The binder covered a patch of β-strands and adjoining loops on the acyl-coenzyme A thioesterase PaaI from Corynebacterium. This surface was rich in positive charge, with arginine and lysine side chains lying among exposed tyrosine, isoleucine and valine. The binder was a helical minibinder of 91 residues. All structures and outcomes described here were model predictions, not experimental results.

Target sequence: MTTPSRPPFAEDLKFGPGLEFVETMYSQDRSLTTLDITITDIRPGFTEGTMTVTEELCNGHNTIQGGFLFTFADALFAGACNSSAGATTVASQVNIHFIAPAYVGDELRGVANERRSYGRNGITDVTIYRGDAIIAEFRGTSRTVGKPSK

Starting binder sequence: PSVEEIIAAMRATYEPILVKIEALDPNDPAFEANFYALDAELVASELGFFLLVEDSPDLDKYEAVFDEFDDRFMAILEERYPDFYEKYTSQ

Predicted starting complex, target first:
């Protein structure tokens, strides 16, 4: 039949109407499998996912490299802004605040929420959790580059 | 500052950037670098004004200005730089 989803989707995740291109985007994103990222929920302007901290993601002090926290946040950011805009949308500026470390075996949960939209731009926040503790806060601006609707 | 003063400042900031984009030479080897530098300037300016007005009860008036300049931006690309426009919109 069809090719299985490339990124792991939570078993019961359904993409709503109009989100087919976001499902395709995630299915083709090889980094999600590489980093053990699972998309667990998505709605226009909202994405939730998980990432397990494996040994391969950690530095010699046994804490996750910040770049992988950034990549996790960026993956969720992409879902939120593309699902909100309904057209190809890319990051323009990003800021991340690394608040607490994460260690091998930690199960991280990320939540992306679009906060603002203005013209072809958007602002989306991503918070990464370990349990109830916040380990990173990410704010990205986005720019929709897809062709205008008529 | 008044809504009118802020809109005037938005226009005074955005118009020169669009003029420079419109004046680019598509045959210049540096065309894309020059375009993205100007687009980054526009993006940063739009963010600055949005943060200034995001809680205003007149936000719809400011959003109309954002929409106007986005439409003009895309029209410039489509009309003057059609090959680049297809590349840009296909990212």
């Amino acid at each position: 039949m069809t090719t299985p989803s490339r990124p792991p989707f939570a078993e019961d995740l359904k993409f709503g109407p109009g989100l087919e291109f976001v499902e395709t985007m995630y299915s083709q994103d090889r980094s999600l499998t590489t980093l053990d990222i699972t998309i667990t929920d998505i709605r226009p302007g909202f994405t939730e996912g998980t990432m397990t901290v494996t040994e391969e993601l950690c530095n010699g002090h046994n804490t996750i490299q910040g770049g992988f926290l950034f990549t996790f946040a960026d993956a969720l950011f992409a879902g939120a802004c593309n699902s909100s805009a309904g057209a190809t949308t890319v990051a323009s500026q990003v800021n991340i605040h690394f608040i607490a470390p994460a260690y091998v075996g930690d199960e991280l949960r990320g939540v992306a929420n679009e906060r603002r939209s203005y013209g072809r731009n958007g602002i989306t926040d991503v918070t990464i959790y370990r349990g109830d503790a916040i380990i990173a806060e990410f704010r990205g601006t986005s720019r929709t580059v897809g062709k205008p609707s008529k | 500052p008044s809504v009118e003063e802020i809109i005037a400042a938005m226009r005074a900031t955005y118009e020169p950037i669009l003029v420079k984009i419109e004046a680019l030479d598509p045959n210049d080897p540096a065309f894309e670098a020059n375009f993205y530098a100007l687009d980054a300037e526009l993006v940063a300016s739009e963010l600055g004004f949005f943060l200034l007005v995001e809680d205003s009860p007149d936000l719809d008036k400011y959003e109309a200005v954002f929409d106007e300049f986005d439409d003009r931006f895309m029209a410039i690309l489509e009309e003057r730089y059609p090959d680049f426009y297809e590349k840009y919109t296909s990212q």

In the starting design, binder Asp39, Glu46 and Asp70 formed salt bridges with target Arg143, while binder Glu54 and Asp55 paired with target Arg116. Binder Phe50 and Phe66 lay against target Tyr118, and the fourth helix and tail covered target Val145 and Lys147. Each design was built from and compared with the template, meaning the best design up to that point, initially the starting sequence.

The first design carried p.Phe50Ala + p.Asp67Ala. Phe50, in binder helix 2, had rested against target Arg116, Tyr118 and Ile123, while Asp67 in helix 3 only grazed target Gly119. This variant was predicted to bind about as well as the template. Ala50 kept contact with Tyr118 and made a backbone hydrogen bond to Arg116. Binder Glu63 took over the Arg116 salt bridge from Glu54 and Asp55 and also met Tyr118, which may have offset the missing ring.

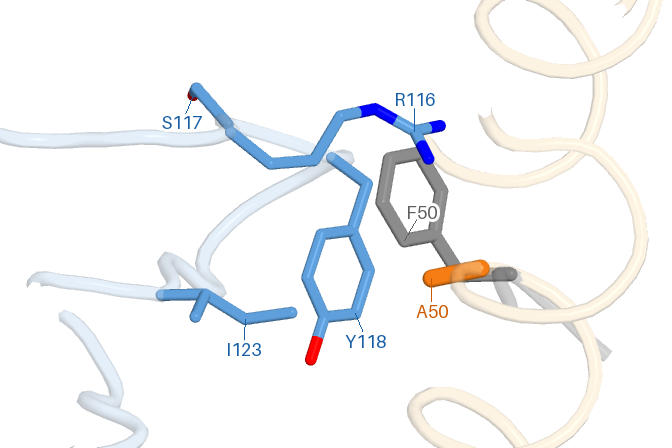
Binder p.Phe50Ala, with the old side chain in gray, the new one in orange, and target Arg116, Tyr118 and Ile123 in blue. In every panel, a dashed line is a polar contact in that particular model; the discussion ignores those that don't recur across predictions.

In p.Val43Trp + p.Met74Trp, the replacements fell on a helix 2 valine touching target Arg143 and a helix 3 methionine touching target Arg120. The pair hurt predicted binding. Trp43 kept the Arg143 contact and hydrogen-bonded to target Ser92, while Trp74 extended to target Val145, Gly146 and Lys147. That lysine gained binder Glu78 as a partner but lost Glu86 and Thr89, suggesting that the added bulk disturbed helix 4.

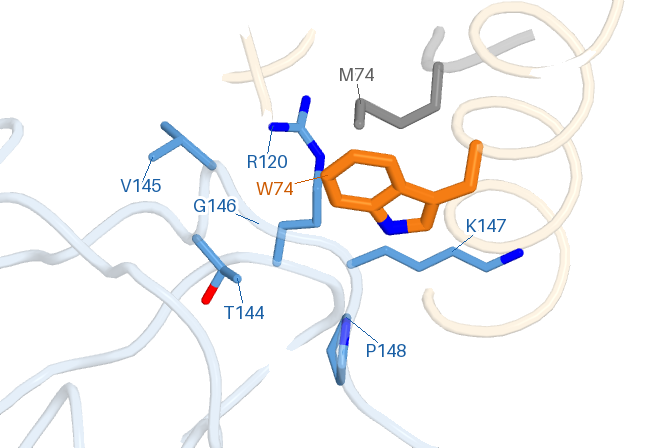
Binder p.Met74Trp beside target Arg120 and residues Thr144 to Pro148.

The design p.Tyr85Leu + p.Thr89Arg altered two helix 4 residues that lay against target Lys147. In the calculations, it appeared to be neutral. Leu85 had no lasting target contact and binder Glu86 lost its salt bridge, but Arg89 stretched along target Val145, Gly146 and Lys147, possibly making up the difference.

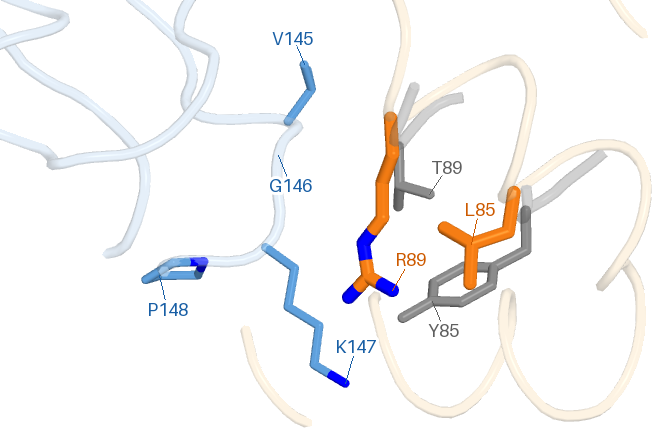
Binder p.Tyr85Leu + p.Thr89Arg at the target loop from Val145 to Pro148.

With p.Phe50Gly + p.Tyr88Glu, the binder exchanged the helix 2 ring facing target Arg116, Tyr118 and Ile123 and the helix 4 ring facing target Val145. This was expected to leave it binding far less tightly. No reliable bound arrangement emerged. Glycine may have destabilized the helix, and glutamate is a poor partner for valine, but these effects were not separated.

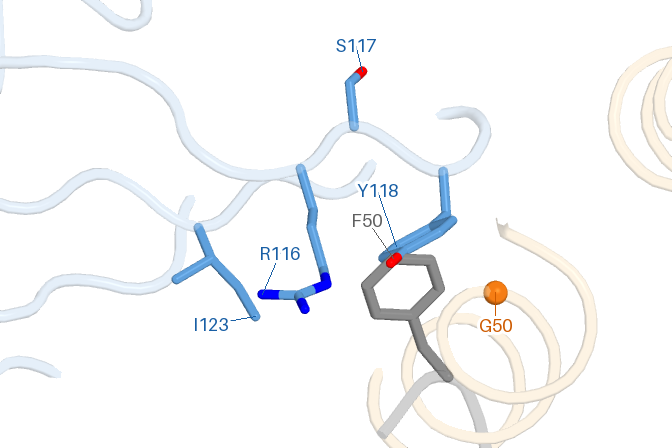
Binder p.Phe50Gly with target Arg116, Tyr118 and Ile123.

Next came p.Glu46Arg + p.Met74Val. Glu46 in helix 2 had hydrogen-bonded to target Asn121 and paired with target Arg143, and Met74 had contacted target Arg120. The combination seemed to diminish modelled affinity greatly, and the binder could not be placed with confidence. Repulsion between the new arginine and Arg143 was a plausible cause, although the shorter, branched valine may have contributed.

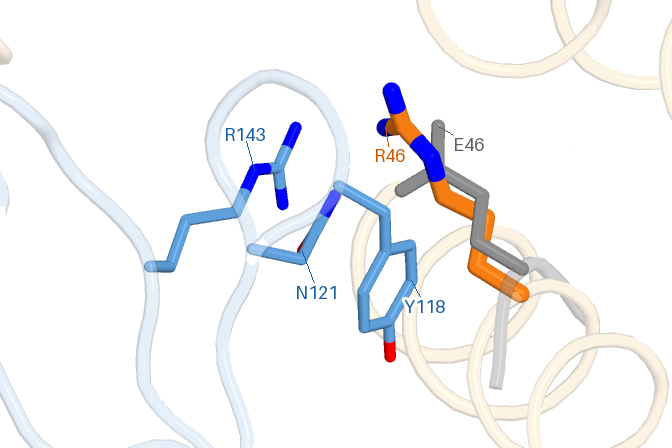
Binder p.Glu46Arg with target Tyr118, Asn121 and Arg143.

The design p.Phe50Pro + p.Thr89Val changed the phenylalanine over target Arg116, Tyr118 and Ile123 and the threonine beside target Lys147. The model estimated that binding fell sharply, and it gave no dependable complex. Proline lacks the backbone amide hydrogen that a helix needs. Since alanine had been tolerated here and the glycine design had not, an intact helix 2 may have mattered more than the ring, though each came with a second replacement.

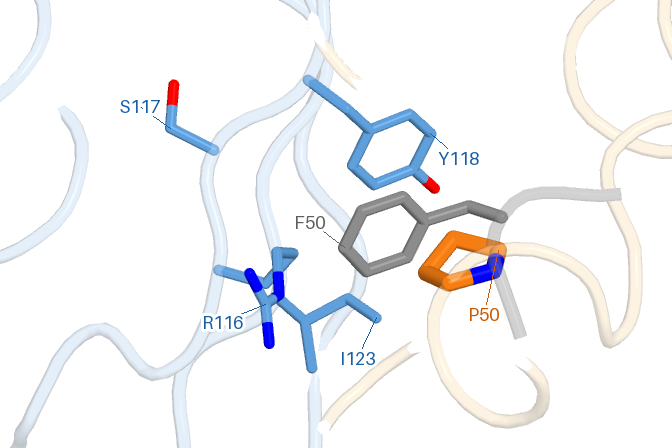
Binder p.Phe50Pro near target Arg116, Tyr118 and Ile123.

The single replacement p.Gln91Met altered the binder's C-terminal residue, which touched target Val145. This variant was predicted to bind worse. Met91 still met Val145, but binder Tyr85 lost target Lys147 and binder Asp55 lost target Arg116. A polar residue may suit the chain end better, although the local contact did not explain the decline.

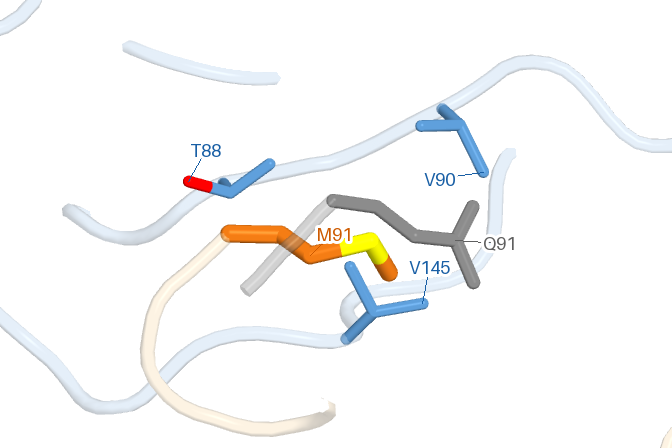
Binder p.Gln91Met with target Thr88, Val90 and Val145.

Another single replacement, p.Leu51Met, involved a helix 2 leucine with no persistent target contact. It did not change computed binding. Methionine likewise made no stable contact, so this exchange of similar nonpolar residues probably lay outside the working interface.

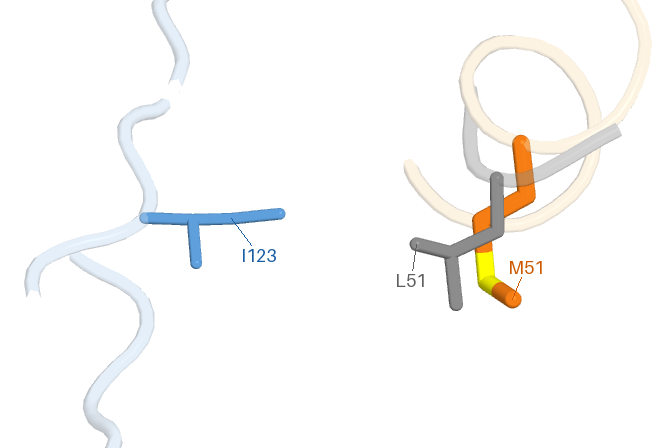
Binder p.Leu51Met and target Ile123.

In p.Met74Trp + p.Tyr88Trp, tryptophans replaced the residues resting on target Arg120 and Val145, respectively. The calculations indicated severely compromised binding, and the bound position was uncertain. Trp74 had reached Val145 in an earlier design, so two large rings may have competed for the same stretch of target loop.

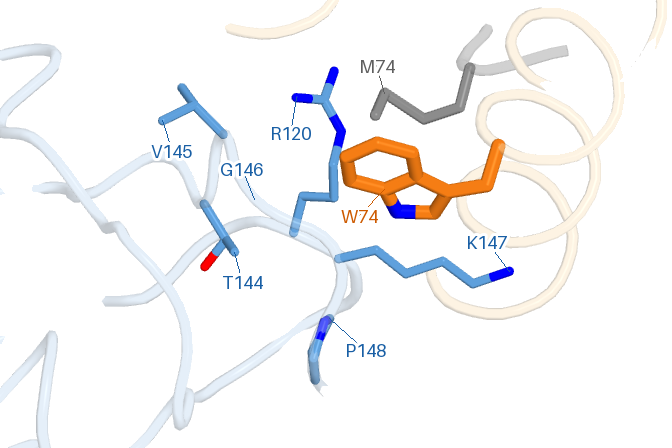
Binder p.Met74Trp near target Arg120, Val145 and Lys147.

The design p.Leu47Met + p.Glu63Tyr changed a helix 2 leucine lying on target Thr141 and a helix 3 glutamate that just reached target Ser117. It was expected to leave the binder holding about as tightly. Met47 preserved the Thr141 contact, while Tyr63 hydrogen-bonded to the Ser117 backbone and leaned on target Tyr118. Loss of the salt bridge from binder Asp55 to target Arg116 may have balanced these additions.

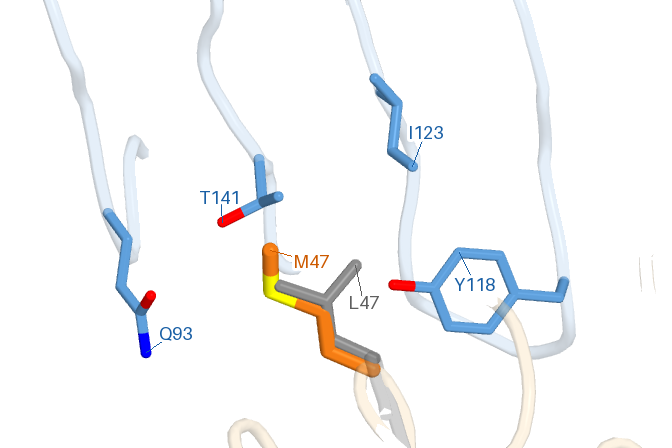
Binder p.Leu47Met among target Gln93, Tyr118, Ile123 and Thr141.

The same leucine, with its contact to target Thr141, was changed alone in p.Leu47Ser. This seemed to diminish predicted affinity. Ser47 formed a hydrogen bond to target Tyr118 but no longer reached Thr141. Together with the tolerance of methionine, this suggested that the site preferred a sizeable nonpolar side chain to a small polar one.

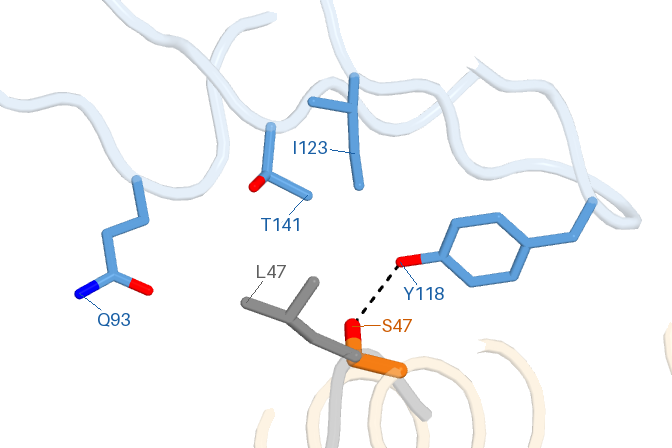
Binder p.Leu47Ser among target Gln93, Tyr118, Ile123 and Thr141.

In the loop after helix 2, p.Asp55Glu lengthened an acidic residue paired with target Arg116. The model estimated essentially no change in binding. Glu55 made the same salt bridge, presumably because the loop and the flexible arginine accommodated the extra methylene group.

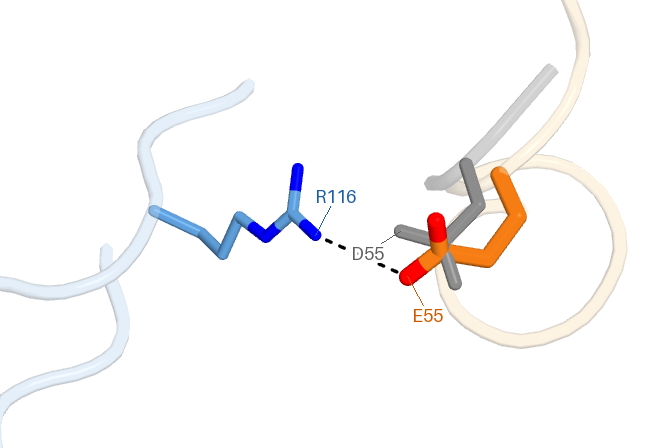
Binder p.Asp55Glu and target Arg116.

The design p.Tyr85Leu + p.Gln91Trp replaced residues that contacted target Lys147 and Val145, respectively. It was predicted to bind far worse and yielded no trustworthy placement. Leu85 had been tolerated alongside Arg89, whereas Met91 alone had been unfavorable. Suspicion therefore fell on the bulky terminal tryptophan, although losing Tyr85 may have cost more without Arg89.

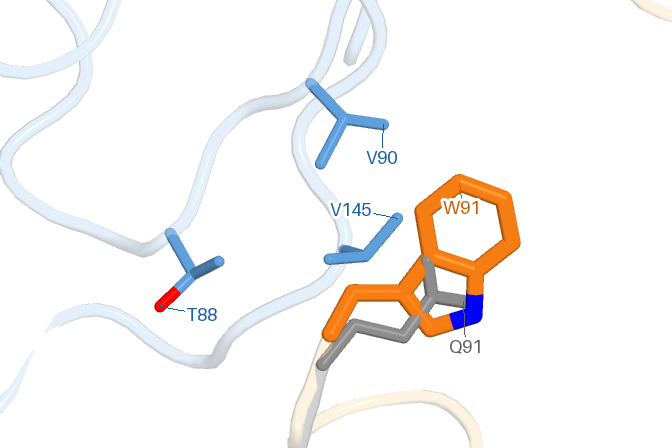
Binder p.Gln91Trp with target Thr88, Val90 and Val145.

In p.Leu18Ile + p.Glu63Lys, the replaced helix 1 leucine had no stable target contact, and the helix 3 glutamate only brushed target Ser117. The pair helped predicted binding, and this design became the template. Lys63 hydrogen-bonded to the Ser117 backbone, Ile18 stayed off the target, and binder Asp55 lost its bridge to target Arg116. Lysine can donate a hydrogen bond to a backbone carbonyl, which glutamate cannot. However, Tyr63 had also bonded to that backbone without a net gain, so altered charge or internal packing by Ile18 may have contributed.

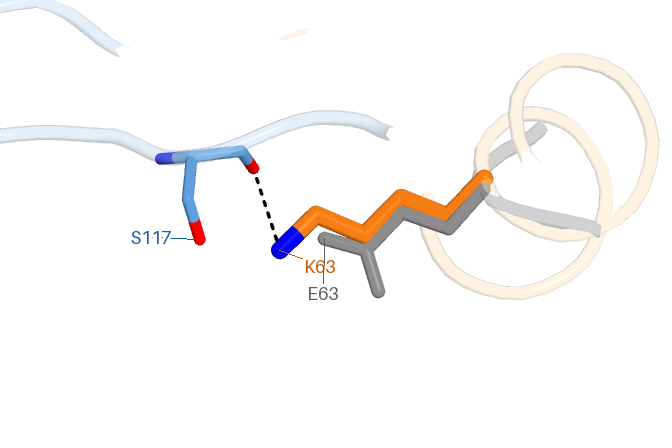
Binder p.Glu63Lys and target Ser117.

On this template, p.Asp39Glu + p.Val43Trp changed two helix 2 residues that met target Arg143, the first through a salt bridge and the second through packing. In the calculations, the pair appeared to boost binding, and both replacements were carried forward. Trp43 lay on target Ser92 and Gln93, while Glu39 scarcely reached Arg143. Binder Asp67 gained a hydrogen bond to the target Gly119 backbone and Met74 reached target Pro148, while binder Asp70, Phe73 and Tyr88 each lost an interaction with target Arg120. These scattered changes suggested a shift in seating but did not show which replacement helped.

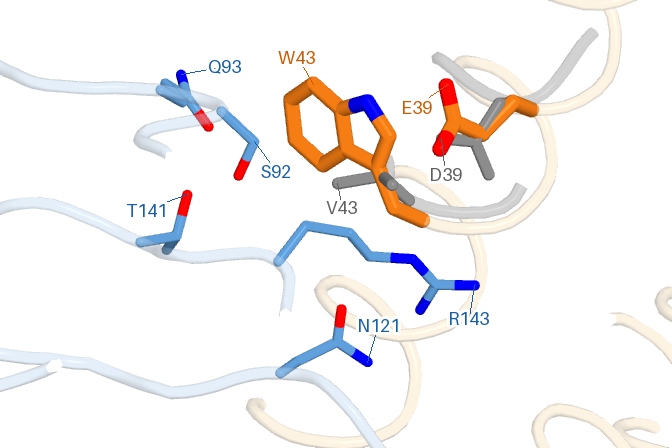
Binder p.Asp39Glu + p.Val43Trp with target Ser92, Gln93 and Arg143.

The design p.Asp67Leu + p.Thr89Leu placed leucines where aspartate had bonded to the target Gly119 backbone and threonine had touched target Gly146 and Lys147. This was expected to leave binding much weaker, and no convincing complex was obtained. Leucine cannot make the aspartate's side-chain hydrogen bond, but Ala67 and Arg89 had each been tolerated in designs from the earlier template. A poor fit of branched nonpolar groups against these loops was thus a possible cause.

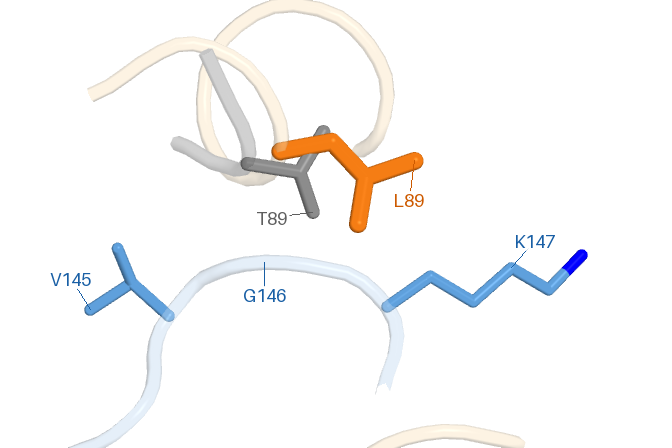
Binder p.Thr89Leu beside target Val145, Gly146 and Lys147.

In p.Met74Asp + p.Tyr88Ile, the methionine had lain against target Arg120 and Pro148, and the tyrosine against target Val145. The replacements seemed to reduce modelled affinity sharply. Asp74 formed a salt bridge with Arg120, and Ile88 still touched Val145. Binder Asp70 switched its salt bridge from target Arg143 to Arg120, Leu47 left target Thr141, and Asp67 lost its bond to target Gly119. The new charge may have drawn the binder out of register, at a cost that added contacts from binder Glu39 and Phe73 did not repay.

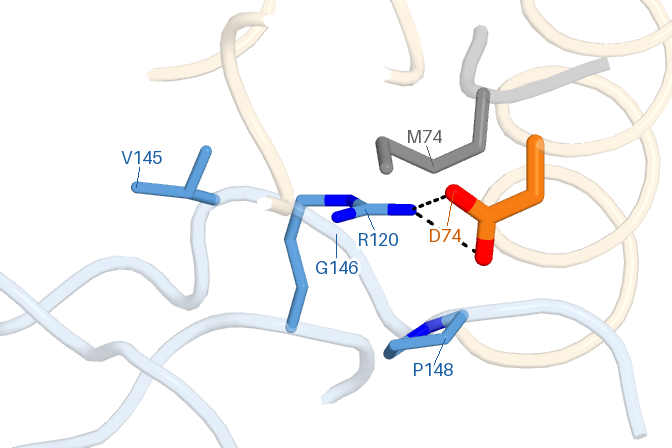
Binder p.Met74Asp with target Arg120, Val145 and Pro148.

The replacement p.Trp43Val restored the starting residue where tryptophan had covered target Ser92 and Gln93. The model estimated that it boosted binding, and the design became the template. Val43 again rested against target Arg143, which formed a salt bridge with binder Glu39. The smaller side chain probably suited this charged cluster better, implying that the earlier gain had come from Glu39 and not from the tryptophan.

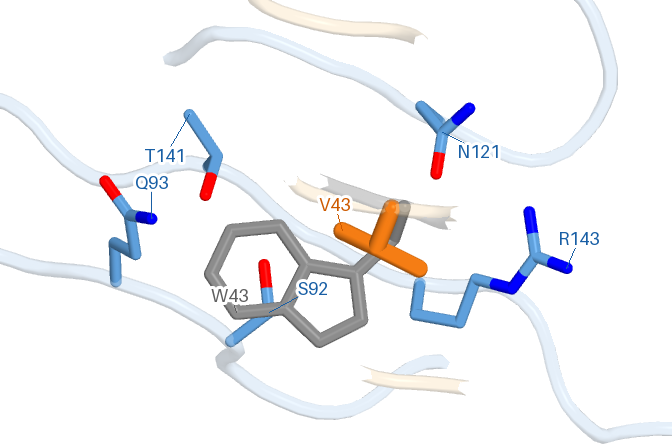
Binder p.Trp43Val with target Ser92, Gln93 and Arg143.

This design was the best overall. It differed from the start by p.Leu18Ile + p.Asp39Glu + p.Glu63Lys, had a confidently modelled interface, and was predicted to bind far better.

Final binder sequence: PSVEEIIAAMRATYEPIIVKIEALDPNDPAFEANFYALEAELVASELGFFLLVEDSPDLDKYKAVFDEFDDRFMAILEERYPDFYEKYTSQ

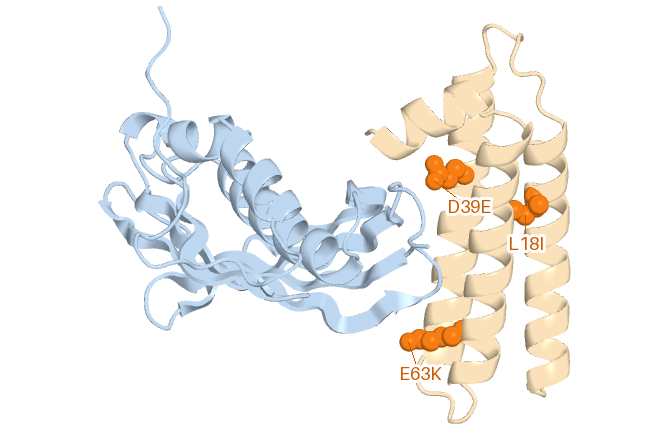
The whole final complex, with the target in pale blue, the binder in pale orange, and side chains that differ from the start as orange spheres.

Overall, the predictions favored a binder that surrounded target Arg143 with acidic side chains at positions 39, 46 and 70, with glutamate preferred to aspartate at 39 and a compact valine at 43. They favored leucine or methionine at binder position 47 against target Thr141, and a helix-compatible residue at 50 beside target Tyr118. The best design also set Phe66 against that tyrosine, paired Glu54 with target Arg116, and used Lys63 and Asp67 to hydrogen-bond to the target backbone at Ser117 and Gly119. Along target Arg120 and the Val145 to Pro148 loop, the predictions favored keeping binder Met74, Tyr88 and Gln91, although only Gln91 was varied alone. Binder positions 51 and 55 accepted conservative changes. The disfavored designs carried glycine or proline in helix 2, a positive charge at 46, serine at 47, tryptophan, valine or aspartate at 74, leucines at both 67 and 89, or a large nonpolar residue at the C-terminus.